# Substitutions in a minibinder against an AA1-like domain protein

The target was an AA1-like domain-containing protein from Nectriaceae.

Target sequence: MHAALLLLSALPSALALHSYSVPMNLRVAEADNDDPCVLPDDYHIVGYSSEAKSDGQTLSAFNFTFKDDTTNITTPCEFNSSSVSVPGNGTPRYLCDNNDIEFLWQDEERRLTMIQKVCPDTNGASAYEVAGGVRLWIKCPESGGACATNTTDYRALFVSLNPVMNPSRV

Starting binder sequence: MSEFEVSEEEIEDAKERAQDFADYYVRDGYTDIFNILYRNKGRRIILAMDVYPYIDENGKIRAKLKLVSYVVFLLNQ

Folding the sequences together gives this model.
Amino acid sequence: MHAALLLLSALPSALALHSYSVPMNLRVAEADNDDPCVLPDDYHIVGYSSEAKSDGQTLSAFNFTFKDDTTNITTPCEFNSSSVSVPGNGTPRYLCDNNDIEFLWQDEERRLTMIQKVCPDTNGASAYEVAGGVRLWIKCPESGGACATNTTDYRALFVSLNPVMNPSRV
Amino acid sequence: MSEFEVSEEEIEDAKERAQDFADYYVRDGYTDIFNILYRNKGRRIILAMDVYPYIDENGKIRAKLKLVSYVVFLLNQ
């Protein structure tokens, strides 16, 4: 951790290295203590299955398994016409069966973004989230129905680490 | 020295990979520092970015990311 400070030569902000977004106890994936703040680097989307509406474009339903080997989480995730988004502003988020895992879907871009709550605070509520998206190759019949993908296992990277906008209190 | 330096190419790649989620953050009204989580060449790099919303040519809200600082962690030797 201290070695990273050697690269902060930006003028007056070097001494003000903003720890604003990085908890003091944050650990990389190979940390060997019992700190619960494990930070994953990537995840897998396994067995993505989807169905298009009659226009052959808009997905009416999809499901997959989220897998993060770093935190040893595996959970089913599903979207269908009965799905209810998490309360909040802006882009809808949906919960997986494990409620620490959320997702968004950008249908036009065929982009799946996974969000994982990490680094629980002293009350057990996670104050931070990691997120990252992946574009899926999906080919649907022109009349709708079951779509195909080019793989059963997509690997994606987490690309952000930010405080949750409204962290849950326990 | 080179292990702890983050190249301009790495900074731009990190921004490109994180752009879509940064856009979501500004659309939800987030205006604080946006941290990018990046790894390359056995390093984990956390890049702190200022976030500036703007309207693109299609009328969509996007995030402009400007690097403030970064930290480098060496992963497994």
């Amino acid at each position: 951790m201290h070695a990273a400070l050697l690269l902060l030569s930006a003028l007056p902000s070097a001494l003000a290295l903003h720890s604003y977004s990085v908890p003091m106890n944050l650990r990389v994936a190979e940390a060997d203590n019992d700190d619960p703040c494990v930070l994953p680097d990537d995840y897998h989307i396994v067995g993505y299955s989807s169905e298009a509406k009659s226009d052959g474009q808009t997905l009416s339903a999809f499901n997959f398994t989220f897998k993060d080997d770093t935190t040893n989480i595996t959970t089913p995730c599903e979207f269908n016409s009965s799905s209810v988004s998490v309360p909040g502003n802006g882009t809808p988020r949906y919960l997986c069966d494990n409620n620490d895992i959320e997702f968004l879907w950008q249908d036009e871009e065929r982009r799946l973004t996974m969000i994982q709550k990490v680094c629980p605070d002293t009350n057990g509520a996670s104050a931070y989230e990691v997120a990252g998206g992946v574009r899926l190759w999906i080919k649907c019949p022109e009349s709708g129905g079951a779509c195909a993908t080019n793989t059963t296992d997509y690997r994606a990277l987490f690309v952000s680490l930010n405080p949750v906008m409204n962290p849950s209190r326990v | 020295m080179s292990e702890f330096e983050v190249s301009e190419e790495e900074i731009e790649d990190a921004k490109e990979r994180a752009q879509d989620f940064a856009d979501y953050y500004v659309r939800d009204g987030y205006t604080d520092i946006f941290n990018i989580l990046y790894r390359n060449k056995g390093r984990r790099i956390i890049l702190a970015m200022d976030v500036y919303p703007y309207i693109d040519e299609n009328g969509k809200i996007r995030a402009k990311l400007k690097l403030v600082s970064y930290v480098v962690f060496l992963l497994n030797q």

All structures and the effects of all substitutions were computed, not measured.

## The first helix and the strands

Predicted affinity with A18E declined steeply from that of the parent, the best design so far and here the starting binder. A18, in the binder's first helix, had rested against target V159, whereas the variant could not be placed reliably on the target. Glutamate is much longer than alanine and carries a charge, so it may have fitted poorly against this nonpolar side chain.

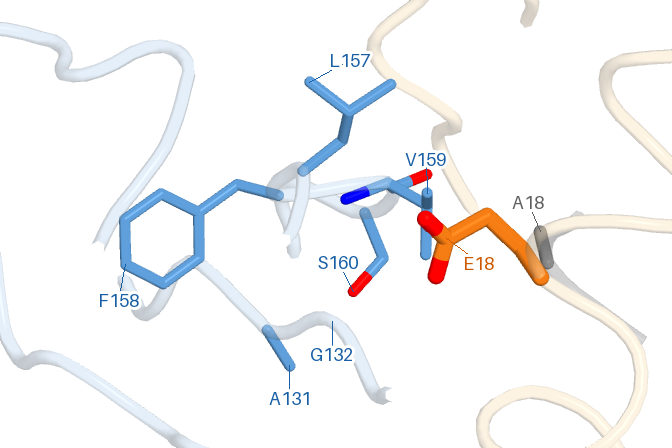
A18E laid onto the parent's pose, with the old side chain in gray, the new one in orange and target residues, including A131, L157 and V159, in blue. Each close-up shows one of several predicted models, with close polar atoms joined by dashes; some don't hold up in repeat predictions, and the text doesn't count them.

A18L in the binder was predicted to weaken binding greatly. Leucine kept the position facing target V159 nonpolar, yet no dependable complex emerged. Charge alone therefore could not explain both results, and a shortage of room was the simpler inference.

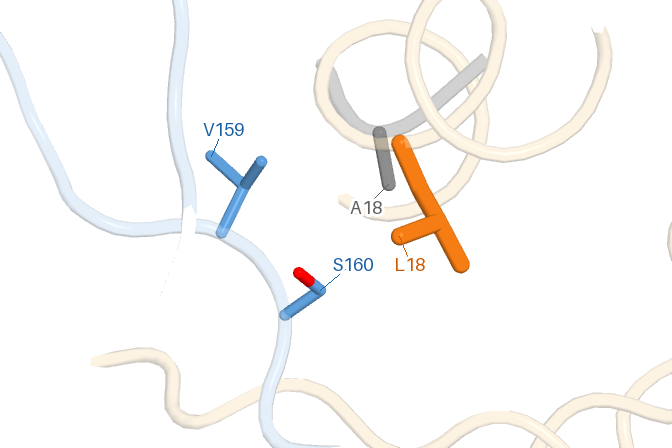
A18L laid onto the parent's pose beside target V159 and S160.

For the F4I+Y24P+L37S+R39E variant, the computed strength of binding shrank sharply, and its placement became uncertain. In the parent, binder F4 had only grazed target A4, but binder Y24 had packed against target T91 and L104. On the binder's first strand, L37 had lain against target V159 and S160, and binder R39 had formed a salt bridge with target D41. Proline could have disturbed the helix, serine offered less nonpolar surface, and glutamate put a negative charge opposite another. Their separate effects could not be told apart.

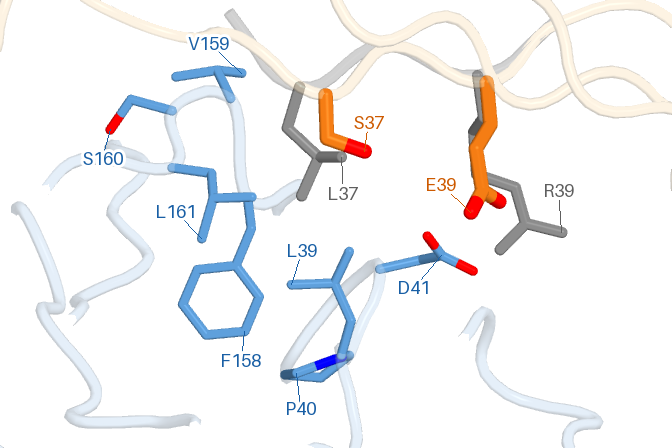
L37S and R39E overlaid on the parent's pose, with target D41, V159 and S160 among their neighbors.

Predicted affinity with F21M+R27N+I36G+L37I fell far below the parent's, with no clear binding arrangement. Binder F21 had covered target T113, I115, A131 and S160. Binder I36 had brushed target V159 and S160, where binder L37 packed more fully, and binder R27 had no lasting partner. A flexible methionine might have filled the aromatic ring's place poorly, or glycine might have loosened the strand, but no single substitution could be blamed.

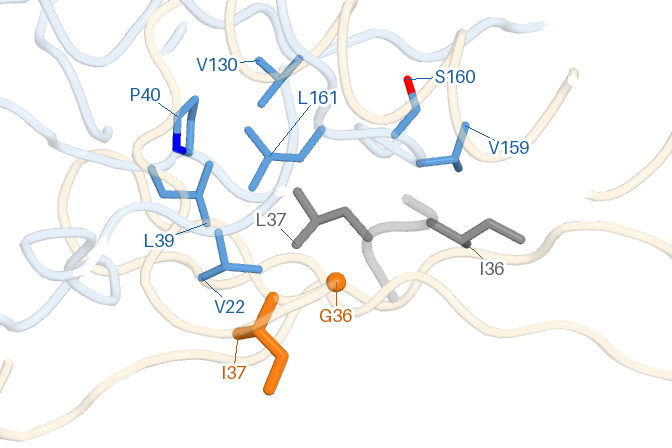
L37I and I36G superimposed on the parent's pose near target V159, S160 and L161.

E5F+Y24H+G29F+F73W in the binder weakened modelled binding severely and left the pose unresolved. Binder Y24 had met target T91 and L104, while binder F73, on the third strand, had met target V28. The binder's loop residues E5 and G29 had made no consistent contact. Such positions can still matter to the fold, since glycine permits turns that other residues resist, so the cause may have lain in the fold, the interface or both.

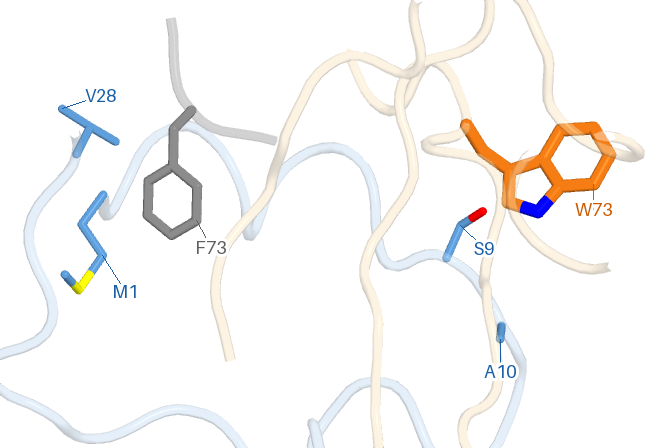
F73W laid onto the parent's pose with target M1, S9, A10 and V28.

For the R27P variant, the expected strength of binding shrank. Binder R27 had no regular contact to lose, and the variant had no trustworthy pose, so contacts did not explain the result. Proline lacks the backbone hydrogen used in helical hydrogen bonds. It may have distorted the first helix next to binder D28, which had hydrogen-bonded to the backbone of target T91.

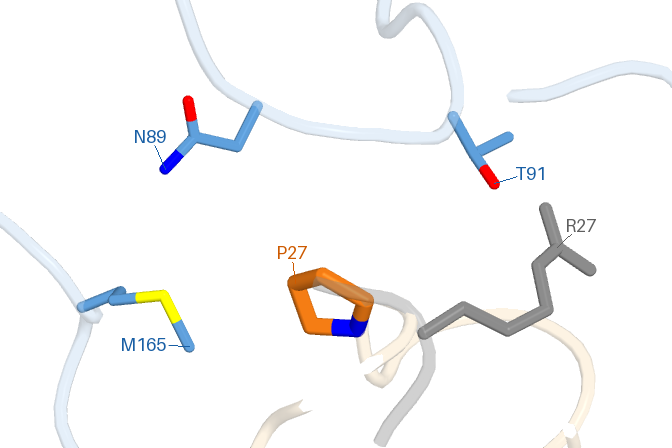
R27P overlaid on the parent's pose near target N89, T91 and M165.

Predicted affinity with R44H declined from the parent's. From the binder's second strand, R44 had packed against target L39, hydrogen-bonded to its backbone and formed a salt bridge with target D41. The variant's contacts could not be assigned with confidence. Histidine is shorter and mostly uncharged at neutral pH, so it probably lacked both the reach and the charge that suited this acidic spot.

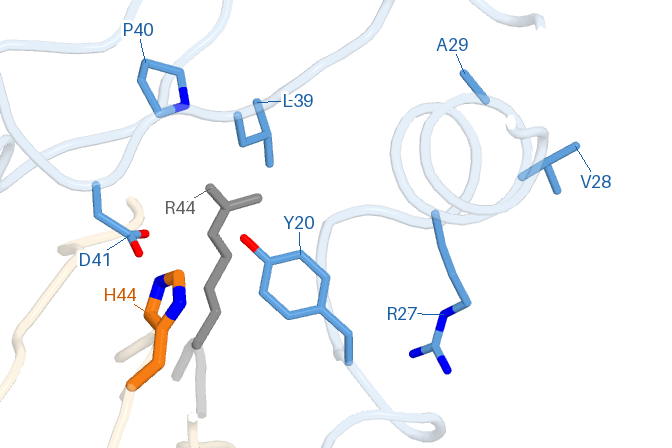
R44H with nearby target residues, including L39, P40 and D41.

## Around the target strand at V159

L37P in the binder was computed to weaken binding drastically, and no well-defined complex remained. Besides packing against target V159 and S160, binder L37 had shared a backbone hydrogen bond with V159, as paired strands do in a sheet. Proline restricts the backbone and cannot donate a hydrogen bond, so it probably disrupted this pairing.

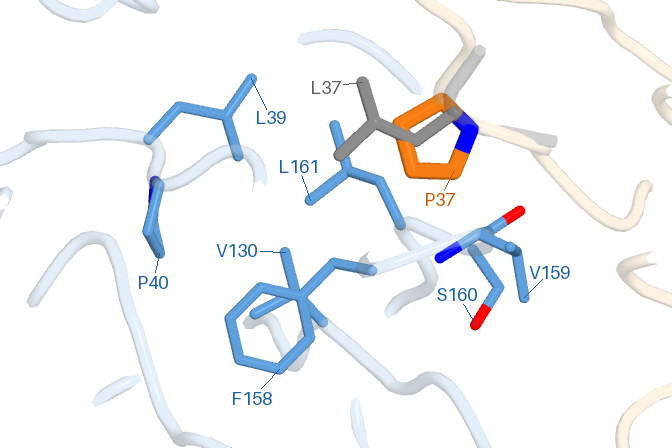
L37P laid onto the parent's pose alongside target F158, V159, S160 and L161.

For the A18K variant, the predicted strength of binding dropped a long way. Where alanine had sat against target V159, lysine yielded no reliable arrangement. Acidic, nonpolar and basic replacements had now fared alike. All were larger than alanine, which suggested that size was the main constraint at binder position 18.

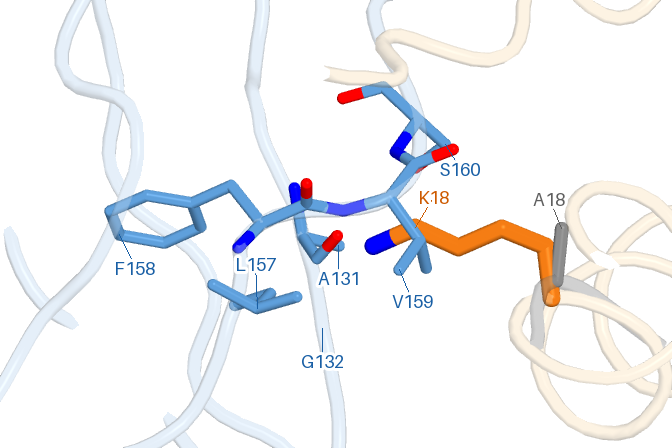
A18K superimposed on the parent's pose near target A131, G132 and V159.

Predicted affinity with L37I+E57D improved on the parent's. The binder shifted, and its I37 kept the backbone hydrogen bond to target V159 while packing against target S160 and L161 instead of V159 and S160. Binder position 57, in a loop, had no stable contact before or after. Isoleucine branches close to the backbone and generally suits strands, but this variant did not isolate its contribution. Both substitutions passed into the new parent.

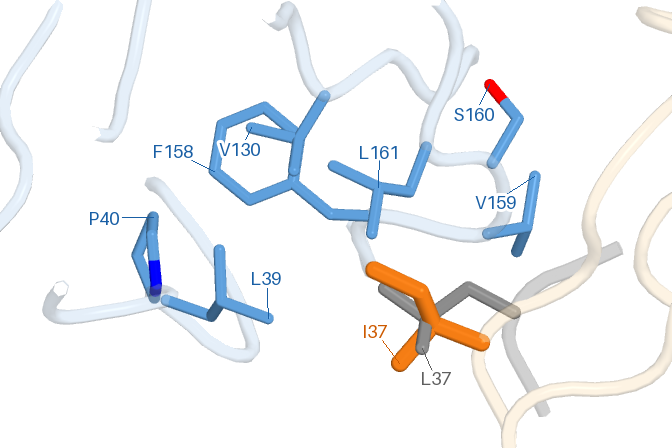
L37I among target residues including V159, S160 and L161.

## The helix opposite target L104

Y24I in the binder was predicted to strengthen binding greatly. Tyrosine had lain against target T91 and L104, whereas isoleucine met target L104 and Q106. As the pose adjusted, binder R17 gained packing against target L157 and binder D28 against target T91, although binder Y25 lost its packing against target N162. The compact, nonpolar side chain may have let the helix settle better along its length, which would explain why contacts changed well away from the substitution. Y24I was carried forward, giving a parent with Y24I+L37I+E57D.

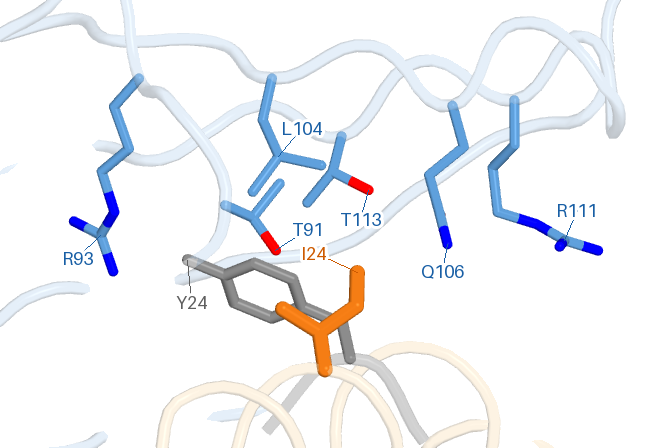
Y24I with surrounding target residues, including T91, L104 and Q106.

## The binder's sheet and the neighboring helix

Predicted affinity with D50N showed no real departure from the parent's. Neither aspartate nor asparagine at this site on the binder's second strand held a contact with the target, although the pose moved. The negative charge appeared to matter little, and the parent was retained.

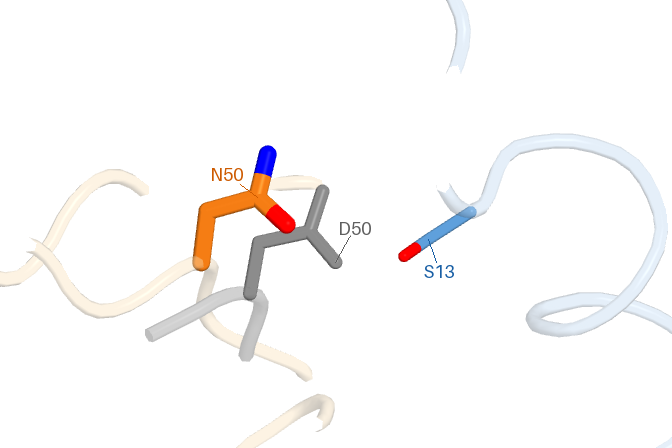
D50N shown with target S13.

I37L in the binder left modelled binding about as it was. The restored leucine kept the backbone bond to target V159, and its packing returned from target S160 and L161 to V159 and S160. In the shifted pose, binder Y30 also gained a hydrogen bond to the backbone of target M165. Leucine and isoleucine thus seemed interchangeable in this background, a further reason not to credit the earlier paired gain to L37I alone. The parent stayed the same.

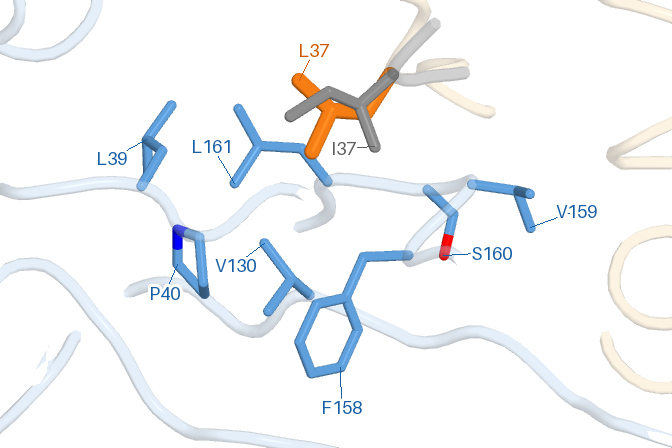
I37L beside target V159, S160 and L161.

For the I37L+D50N variant, the computed strength of binding persisted at about the parent's level. Binder L37 again exchanged packing against target L161 for V159 and kept its backbone bond, while binder N50 found no steady partner. The pose moved, bringing binder I46 against target L161. As in the previous variant, a new contact did not amount to a better design, and neither substitution was adopted.

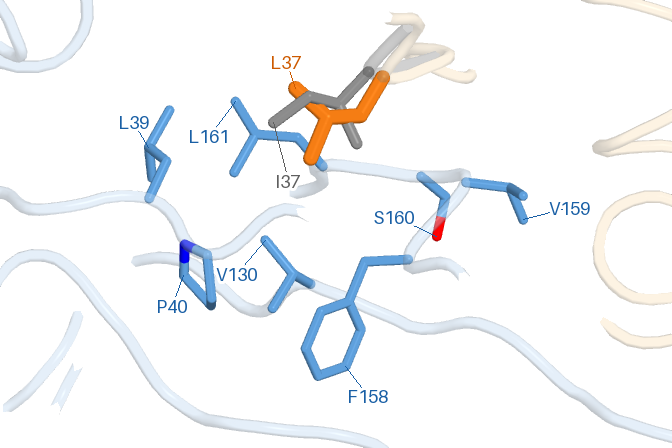
The I37L substitution of this pair, with target residues including V130, V159 and L161.

Predicted affinity with I24L+I37T declined sharply from the parent's, and the binder could no longer be positioned with confidence. Binder I24 had contacted target L104 and Q106, and binder I37 had packed against target S160 and L161. Leucine preserved the nonpolar character at position 24 but changed the shape, while threonine preserved the branching at position 37 but was smaller and more polar. Either change, or both, could have spoiled the fit.

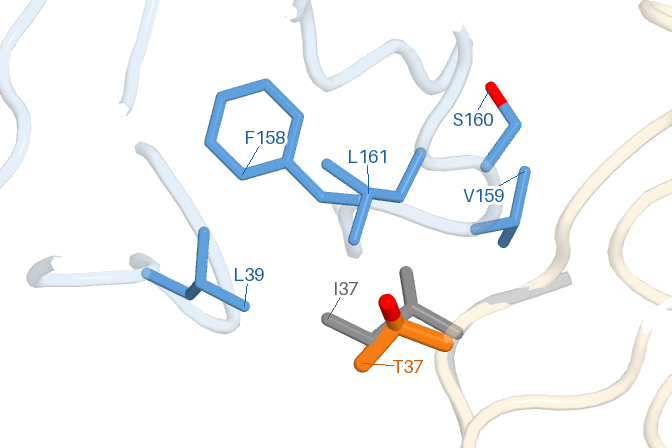
I37T laid onto the parent's pose near target L39, V159, S160 and L161.

F21I+I37L+D57E+V71D in the binder strengthened predicted binding. Binder F21 had packed against target T113, A131 and S160, whereas I21 met target T113, G132 and V159. Binder L37 kept the backbone bond and packed against target V159 and S160 in place of S160 and L161. Binder position 57 still had no lasting contact. On the binder's third strand, V71 had rested against target V22, which the new aspartate only skimmed.

With the accompanying shift, binder Y25 gained a hydrogen bond to target E129, and binder Y30 both hydrogen-bonded to and packed against target N162. A salt bridge between binder K60 and target E108 was lost. The smaller side chain at position 21 may have helped reseat the helix, but the gain could be assigned only to the whole set, which was kept.

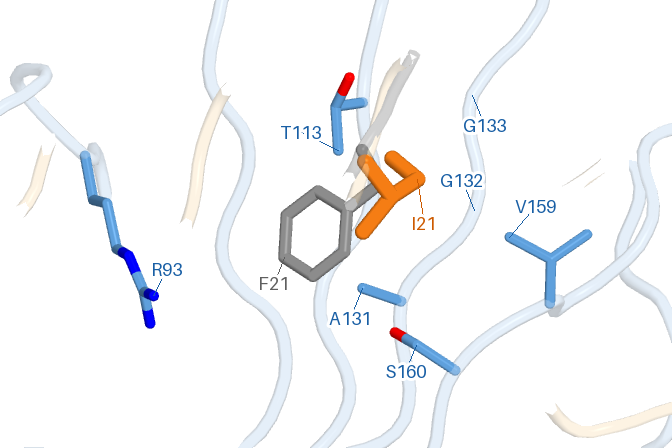
F21I among target residues including T113, A131, G132 and V159.

## The interface as a whole

This last variant was the best overall, with far stronger predicted binding than the starting binder and a confidently modelled interface. Because positions 37 and 57 had returned to their original residues, it differed from the start only by F21I+Y24I+V71D.

Final binder sequence: MSEFEVSEEEIEDAKERAQDIADIYVRDGYTDIFNILYRNKGRRIILAMDVYPYIDENGKIRAKLKLVSYDVFLLNQ

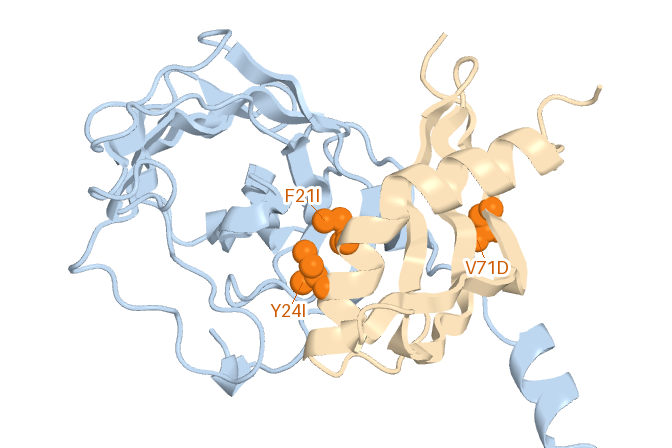
The whole final complex, with the target in pale blue, the binder in pale orange and the side chains that differ from the start as orange spheres.

The predictions favored a first helix with compact, nonpolar side chains facing the target. Binder position 18 did best as alanine against target V159. Isoleucine at binder position 24, against target L104 and Q106, was the only substitution to bring a gain by itself. Isoleucine at binder position 21, against target T113, G132 and V159, was supported only as part of a group, as was aspartate at binder position 71. Polar contacts flanked this core in the final model, linking binder D20, Y25, D28 and Y30 to target R111, E129, T91 and N162, respectively, although those binder positions were never varied.

In the sheet, the predictions favored intact backbone pairing of binder N35 and L37 with target L161 and V159, with either leucine or isoleucine at position 37. They also favored positive charge near target D41, supplied by binder R39 and R44, of which only R44 was tested alone. They argued against larger side chains at binder position 18, proline in the contacting helix or paired strand, and histidine in place of binder R44. Small polar residues at binder position 37, glycine at 36 and a reversed charge at 39 also looked unfavorable, though each appeared only alongside other substitutions.